Biochemist: The site on this KTSC domain-containing protein from Massilia sp. Root418 mixes acidic, basic and aromatic side chains. An antibody Fv has to cover the rings while compensating any charge that it takes out of water. Here are the sequences.

Target: MGMTKAVLTEAEDVYVDYDYEGVMFRCEAASRSIFRKFYGEAEHPLPIDHTNKLFNDALRFGERSSKEKYDSADCA

Starting Fv: VH: EVQLVESGGGLVQPGGSLRLSCAASGFNVGVYGMHWVRQAPGKGLEWVAYIKPSRGKTSYADSVKGRFTISADTSKNTAYLQMNSLRAEDTAVYYCARGKRPGSEVMGYWGQGTLVTVSS VL: DIQMTQSPSSLSASVGDRVTITCRASQSIYYFLAWYQQKPGKAPKLLIYSADNLYSGVPSRFSGSRSGTDFTLTISSLQPEDFATYYCQQTYPYSGQYTFGQGTKVEIK

In silico complex, binder last:
Amino acid sequence: MGMTKAVLTEAEDVYVDYDYEGVMFRCEAASRSIFRKFYGEAEHPLPIDHTNKLFNDALRFGERSSKEKYDSADCA
Amino acid sequence: EVQLVESGGGLVQPGGSLRLSCAASGFNVGVYGMHWVRQAPGKGLEWVAYIKPSRGKTSYADSVKGRFTISADTSKNTAYLQMNSLRAEDTAVYYCARGKRPGSEVMGYWGQGTLVTVSS
Amino acid sequence: DIQMTQSPSSLSASVGDRVTITCRASQSIYYFLAWYQQKPGKAPKLLIYSADNLYSGVPSRFSGSRSGTDFTLTISSLQPEDFATYYCQQTYPYSGQYTFGQGTKVEIK
């Protein structure tokens, strides 16, 4: 069920949901940047590196998601 | 500050029922994973049940499946453990625990526990 | 089901000693393992998650490591306040269970 770093090469933004740790990632196609959003928080303004452990866990154990779920990620 | 306060423990006869409450303050139970963990006197920890209200997810240890039900009422900011068909081996201190951050399934914060004694 | 076998069941050590506690999973759980400390009469506290990540506020003398299905909690220099029982717990996302080991009691000589 896992994803690979191939998501970083797609033509459109890819959203990854790692429910187990309450975090989502947005892989921005235009910039090839990765952004992190913890549930209940705003997207962190600085991109993360593709070697980030939590991101790689999310690819391996998480699920592909959508912009709609990313924007509304489980908030209080 | 984050607080978890368990209540509803007490003495009950075998075959009886009891409902435990875990009243939360300082956070919203609707966006966290919540667990119940029990510890029989002088024994180790035993995970009992889990709920993630935002996902409608629940799971139970085999020892309690069919007898115990975990639930949450977000309007009262409280998680519950309904315990039916109680047995002597259910005697334990029952702790509720919250995920270490919203959504996380790893237990980062624990209440003080409430004692359940199942005895004739 | 995933079983967690913890060893030793108890140990005695002196202040300043390096203490090592081991936990073995019956099948691969990758690094989805947490360590907890419980003092008598108190609720457990999270020490380590994901095998080697130190939880916020936990002293740096605590560390965790993994080799395959074998997991280790290390206290580099035992302090008087570390007298407690330690539990490992598997938290593998696909298991549907959150199984604890049986515990290791650490006694201060």

Structural biologist: The structures and binding effects are all computed estimates that only experiments could confirm. Numbering runs sequentially along each chain. In the starting model, VH mainly faces an acidic stretch of the target, D17 on a strand and D19 and E21 in a loop. VL faces the helical residues D57, R60 and F61, and both chains touch target Y20. Each variant is compared with its parent, the best design up to that point.

Biochemist: Is it true that VH R55H would leave binding unaffected?

Structural biologist: No, predicted binding drops. In CDR-H2, R55 forms salt bridges with target D17, D19 and D74 and a hydrogen bond with Y39. Histidine is shorter and mostly uncharged, so it probably cannot serve that cluster of acids. The variant has no reliable docked arrangement, so its own contacts are unknown.

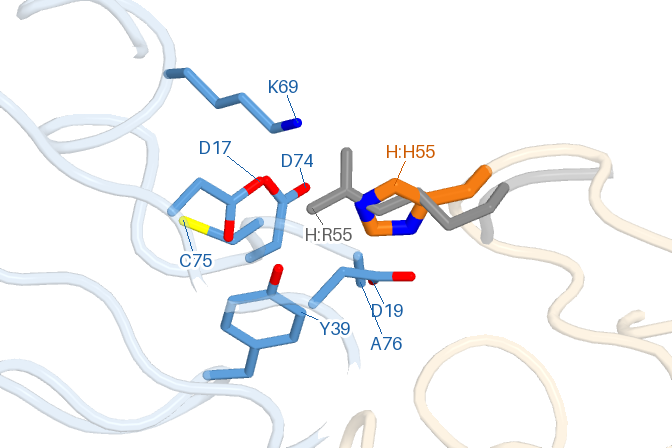
VH R55H near target D17, D19, Y39 and D74, with the old side chain gray, the new one orange and target residues blue. In every panel, a dashed line is a polar contact in that particular model; the text follows the consensus of the predictions, so the two can differ.

Biochemist: Tighter or looser binding after VH E105R?

Structural biologist: Looser, by prediction. E105 in CDR-H3 sits near the like charge of target D19, so reversing it looks attractive. But it also rests against target Y20, and their backbones share a hydrogen bond. Arginine may disturb that fit, though the complex is too uncertain to show how.

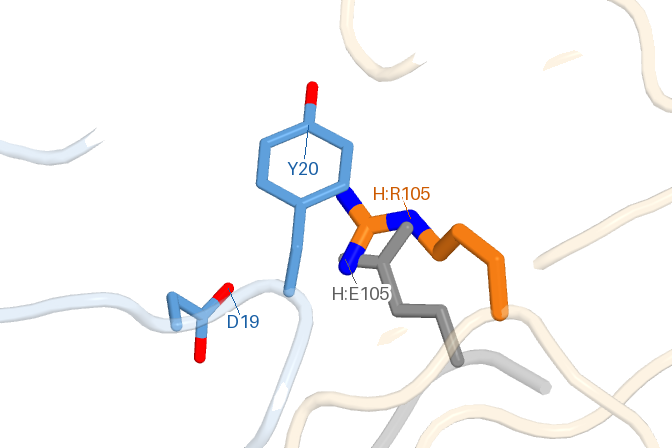
VH E105R with target D19 and Y20.

Biochemist: How would you rate VH K52N as a modification?

Structural biologist: Harmful to predicted binding, most likely. K52 in CDR-H2 lies against target D19, pairing with its carboxylate and hydrogen bonding to its backbone. Asparagine can donate hydrogen bonds but lacks the charge and reach, which is the likely problem. Again the model cannot place the Fv with confidence.

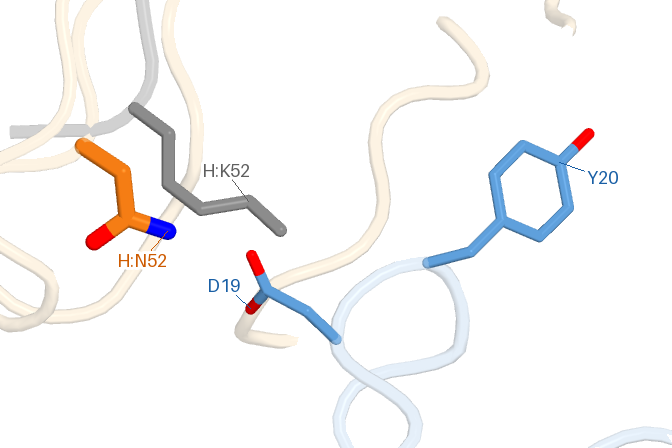
VH K52N with target D19 and Y20.

Biochemist: What's the effect of VH N28S on binding?

Structural biologist: Neutral, as modelled. N28 in CDR-H1 touches A76, the target's terminal residue, while serine keeps no consistent contact. That peripheral touch seems to be worth little, and the parent stays.

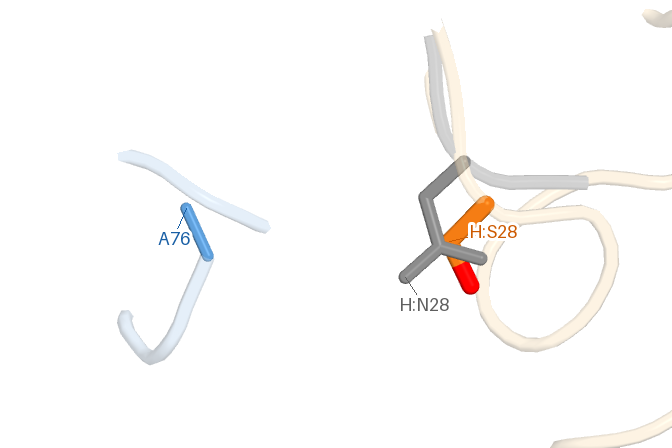
VH N28S with target A76.

Biochemist: Is binding preserved, improved or reduced following VH S104R?

Structural biologist: Reduced, the prediction says. S104 in CDR-H3 nestles against target E21 and hydrogen bonds to it. Arginine offers a complementary charge, but VH K100 and R101 already pair with that glutamate, and a long side chain may not fit where serine does. With no dependable model of the variant's complex, that remains a guess.

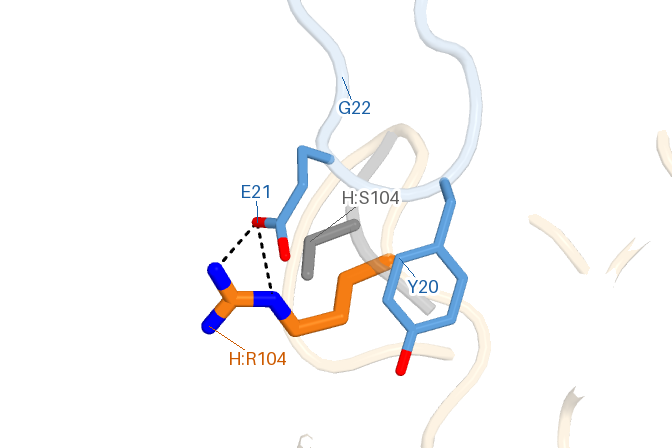
VH S104R with target Y20, E21 and G22.

Biochemist: Is the VL Y31H variant predicted to bind more strongly?

Structural biologist: Yes, much more strongly, and it becomes the parent. In CDR-L1, tyrosine and histidine both lie against target D57 and hydrogen bond to it. Elsewhere, VH R101 loses its hydrogen bond to the backbone of target E21. The smaller ring may present its donor to the aspartate more comfortably, but the contacts don't explain so large a gain.

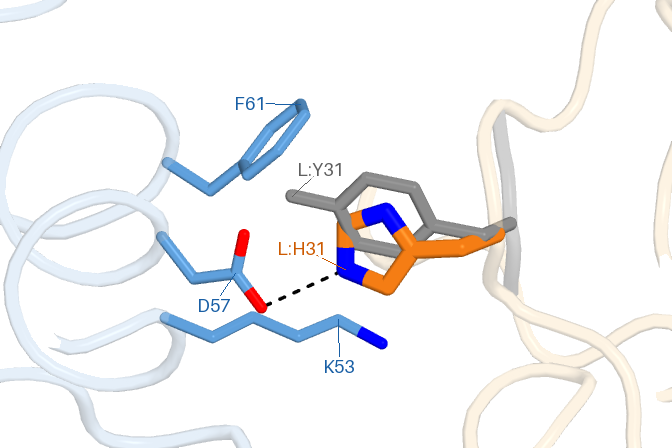
VL Y31H with target K53, D57 and F61.

Biochemist: On that new parent, would VH E105H leave binding unaffected?

Structural biologist: No, computed binding falls steeply. Histidine removes the like charge near target D19 and still touches Y20, but its backbone hydrogen bond to Y20 is gone. VH S104 takes up such a bond instead, and VH P102 gains one with target G22. Meanwhile S104 loses its hydrogen bond to target E21, and VH K52 loses its packing and backbone bond with D19. CDR-H3 seems to settle differently. Since arginine also fares worse, I infer that the fit glutamate allows outweighs its repulsion.

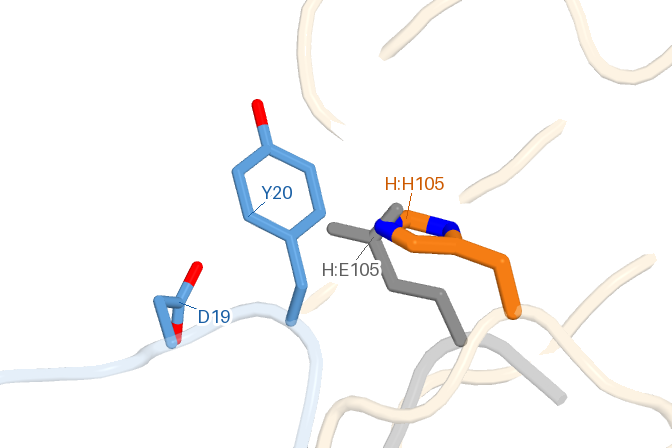
VH E105H with target D19 and Y20.

Biochemist: Does VL F32P make binding tighter or looser?

Structural biologist: Looser in the model. F32 in CDR-L1 contacts both target Y20 and F61, whereas proline reaches only F61. VH V106 also leaves Y20, and new contacts from VL Y92 and P93 to F61 don't make up the difference. Proline probably leaves space that the aromatic ring fills, and it may also strain the loop.

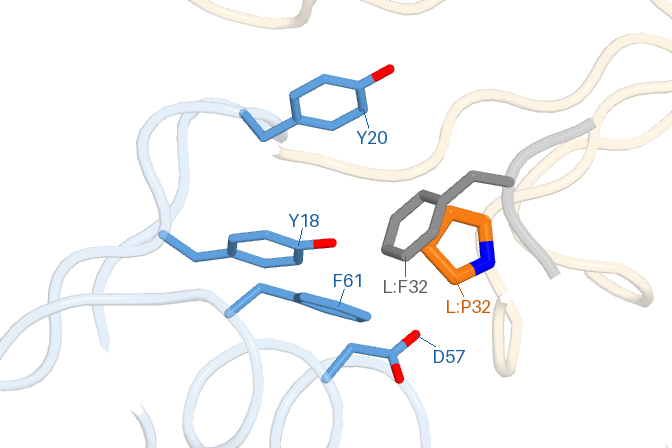
VL F32P with target Y18, Y20, D57 and F61.

Biochemist: What's your rating of VL Y94L?

Structural biologist: Most likely beneficial to predicted binding, so it is carried forward with H31. Y94 in CDR-L3 leans on target F61 and hydrogen bonds to its backbone. Leucine keeps only the nonpolar contact, but VL Y92 and P93 now close on F61 too, and VL F32 gains target D57. Target Y20 loses its contacts with VL F32 and VH V106, and a hydrogen bond from VL T91. Better enclosure of the F61 ring plausibly outweighs those losses. It also shows that losing the contact between F32 and Y20 is unlikely to explain the proline result alone.

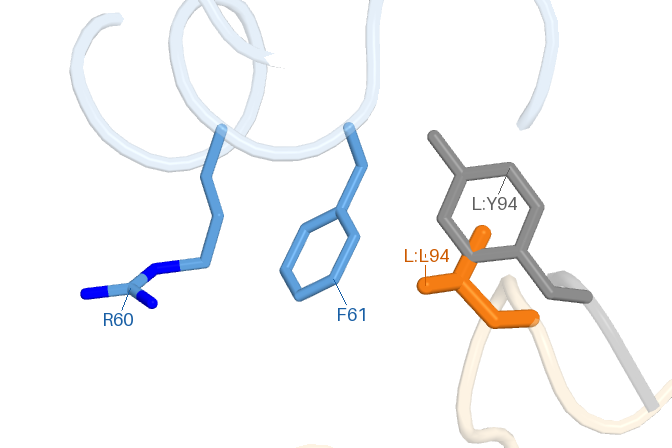
VL Y94L with target R60 and F61.

Biochemist: And the effect of VL Y30L?

Structural biologist: Positive, according to the prediction, and this mutation joins the other two in the parent. By this stage Y30 in CDR-L1 lies along target R60 and hydrogen bonds to it. Leucine gives up that bond but touches both R60 and F61. An exposed hydrogen bond often gains little over bonding to water, so covering more of the phenylalanine may be the better trade.

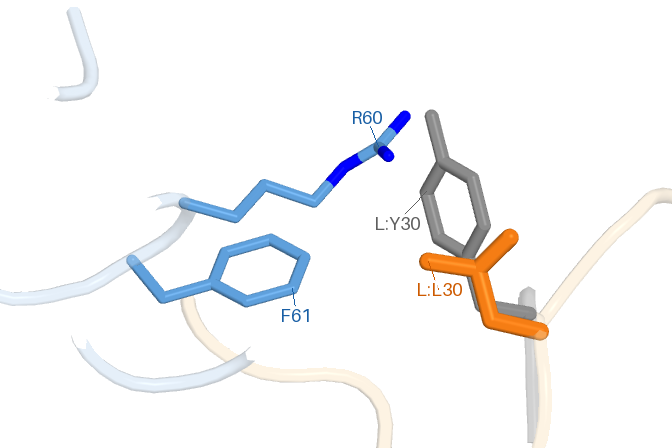
VL Y30L with target R60 and F61.

Biochemist: Does VH V31I preserve, improve or reduce binding?

Structural biologist: Predicted binding is preserved. Valine in CDR-H1 rests on target A76, while isoleucine only grazes C75. As with VH N28S, the target's tail seems to offer little, and the mutation is not kept.

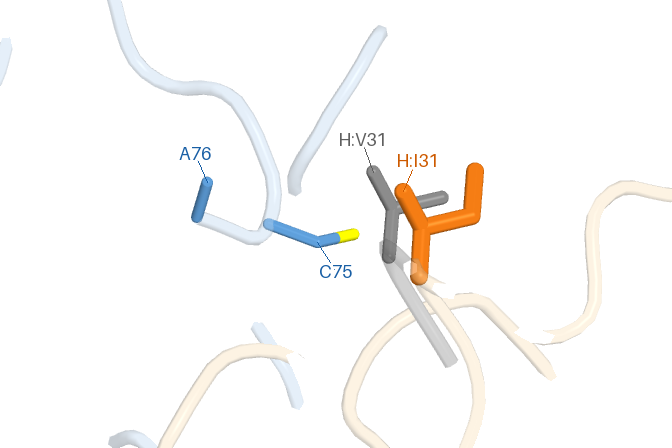
VH V31I with target C75 and A76.

Biochemist: Is VL S50W expected to bind more strongly?

Structural biologist: No, it appears to bind more weakly. S50 in CDR-L2 hydrogen bonds to target K53 through both its backbone and its hydroxyl. Tryptophan loses those bonds, and instead contacts target E21 and L54, with a hydrogen bond to E21. The added surface apparently does not repay giving up the lysine.

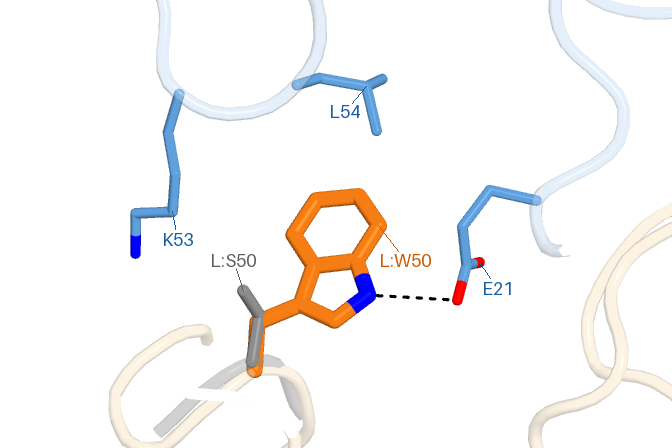
VL S50W with target E21, K53 and L54.

Biochemist: Would binding be unaffected by VL S50R?

Structural biologist: No, it is predicted to drop. Arginine makes a salt bridge with target E21, but the serine's bonds to K53 disappear, as does the hydrogen bond from VL N53 to that lysine. Both large replacements reach E21 at the expense of K53, which suggests that this position needs a small polar residue that lets the lysine approach.

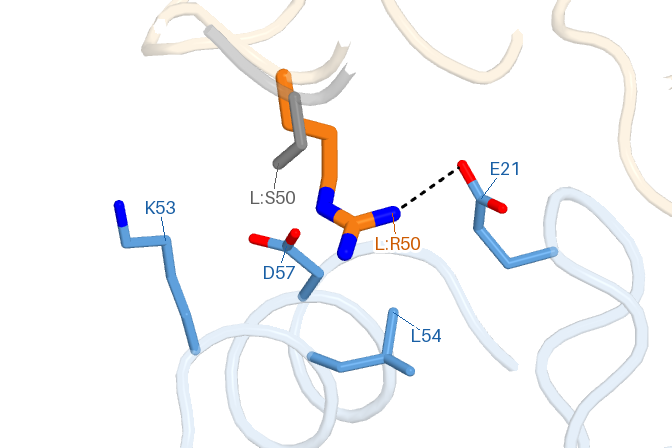
VL S50R with target E21, K53, L54 and D57.

Biochemist: Tighter or looser with VH K52V?

Structural biologist: Far looser, as computed. Valine has no lasting target contact, so the lysine's salt bridge, backbone hydrogen bond and packing with target D19 all go. VH R101 switches from target E41 to E21, VH V106 regains Y20, VH E105 is no longer close to D19, and VL S50 loses a hydrogen bond to K53. Taken with K52N, this points to a need for a long, positive side chain at D19.

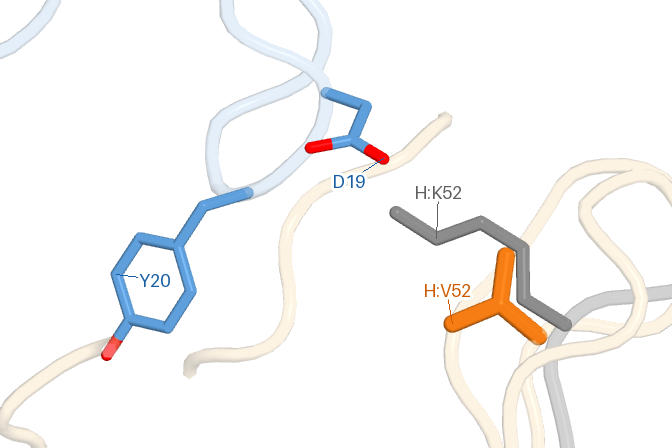
VH K52V with target D19 and Y20.

Biochemist: How does VL Y92W rate?

Structural biologist: Neutral for predicted binding, most likely. Either ring at this CDR-L3 position sits against target F61, and the larger one finds no new partner. Tyrosine seems to cover what is available, so it stays.

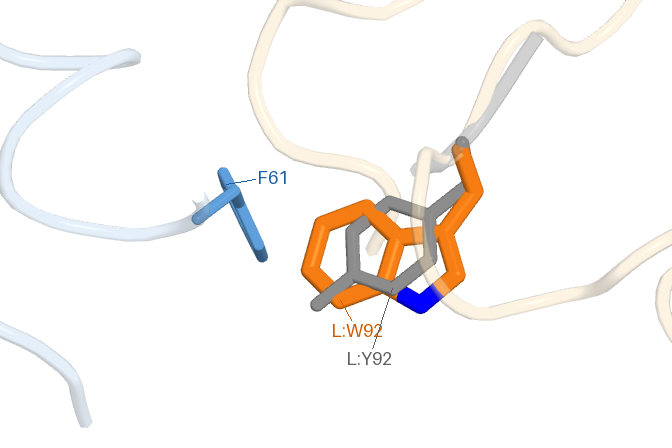
VL Y92W with target F61.

Biochemist: What's the effect of VH G103L?

Structural biologist: Negative, in the prediction. G103 in CDR-H3 only skims target D19 through G22, and Y39. Leucine makes firmer contact with G22 and Y39, but VH R55 loses its salt bridge with target D17. The added bulk may crowd that neighborhood, or the loop may need glycine's flexibility.

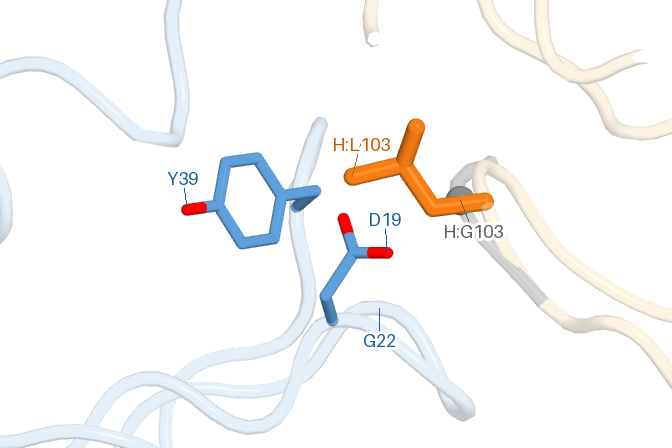
VH G103L with target D19, G22 and Y39.

Biochemist: Which design comes out best overall?

Structural biologist: VL Y30L/Y31H/Y94L, with VH unchanged. It is predicted to bind far better than the starting Fv, and its interface is modelled with confidence.

Final Fv: VH: EVQLVESGGGLVQPGGSLRLSCAASGFNVGVYGMHWVRQAPGKGLEWVAYIKPSRGKTSYADSVKGRFTISADTSKNTAYLQMNSLRAEDTAVYYCARGKRPGSEVMGYWGQGTLVTVSS VL: DIQMTQSPSSLSASVGDRVTITCRASQSILHFLAWYQQKPGKAPKLLIYSADNLYSGVPSRFSGSRSGTDFTLTISSLQPEDFATYYCQQTYPLSGQYTFGQGTKVEIK

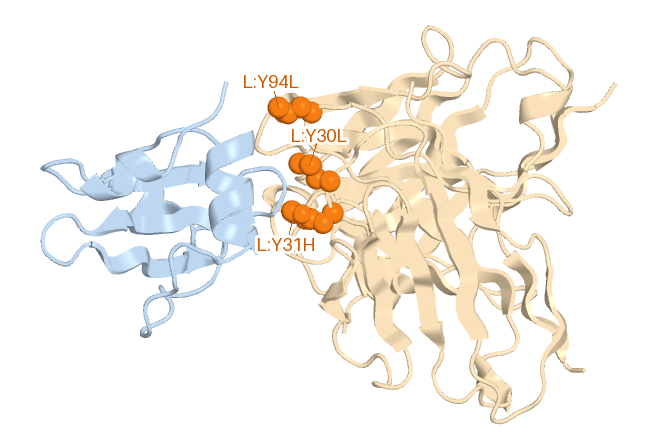
The whole final complex, with the target pale blue, the Fv pale orange and the side chains that differ from the start as orange spheres.

Biochemist: So what does this target want from a binder?

Structural biologist: At the acidic stretch, the predictions favor long, positive side chains at VH 52 and 55, with lysine on target D19 and arginine spanning D17 and D19. They also favor keeping VH G103, S104 and E105, which fit CDR-H3 closely against target Y20 and E21, with VH K100 paired to E21.

On the helical side, they favor nonpolar cover for target F61, from leucines at VL 30 and 94 together with F32, P93 and an aromatic residue at VL 92. Histidine at VL 31 suits target D57, and serine at VL 50 holds target K53, alongside VL D52 and N53. VH 28 and 31, by the target's tail, tolerate modest changes but gain nothing from those tried.

The predictions argue against shortening and neutralizing the CDR-H2 cations, adding bulk at VH 103, VH 104 or VL 50, and putting proline at VL 32. They also warn against judging by charge alone, since each arginine introduced near a target acid lowers predicted binding.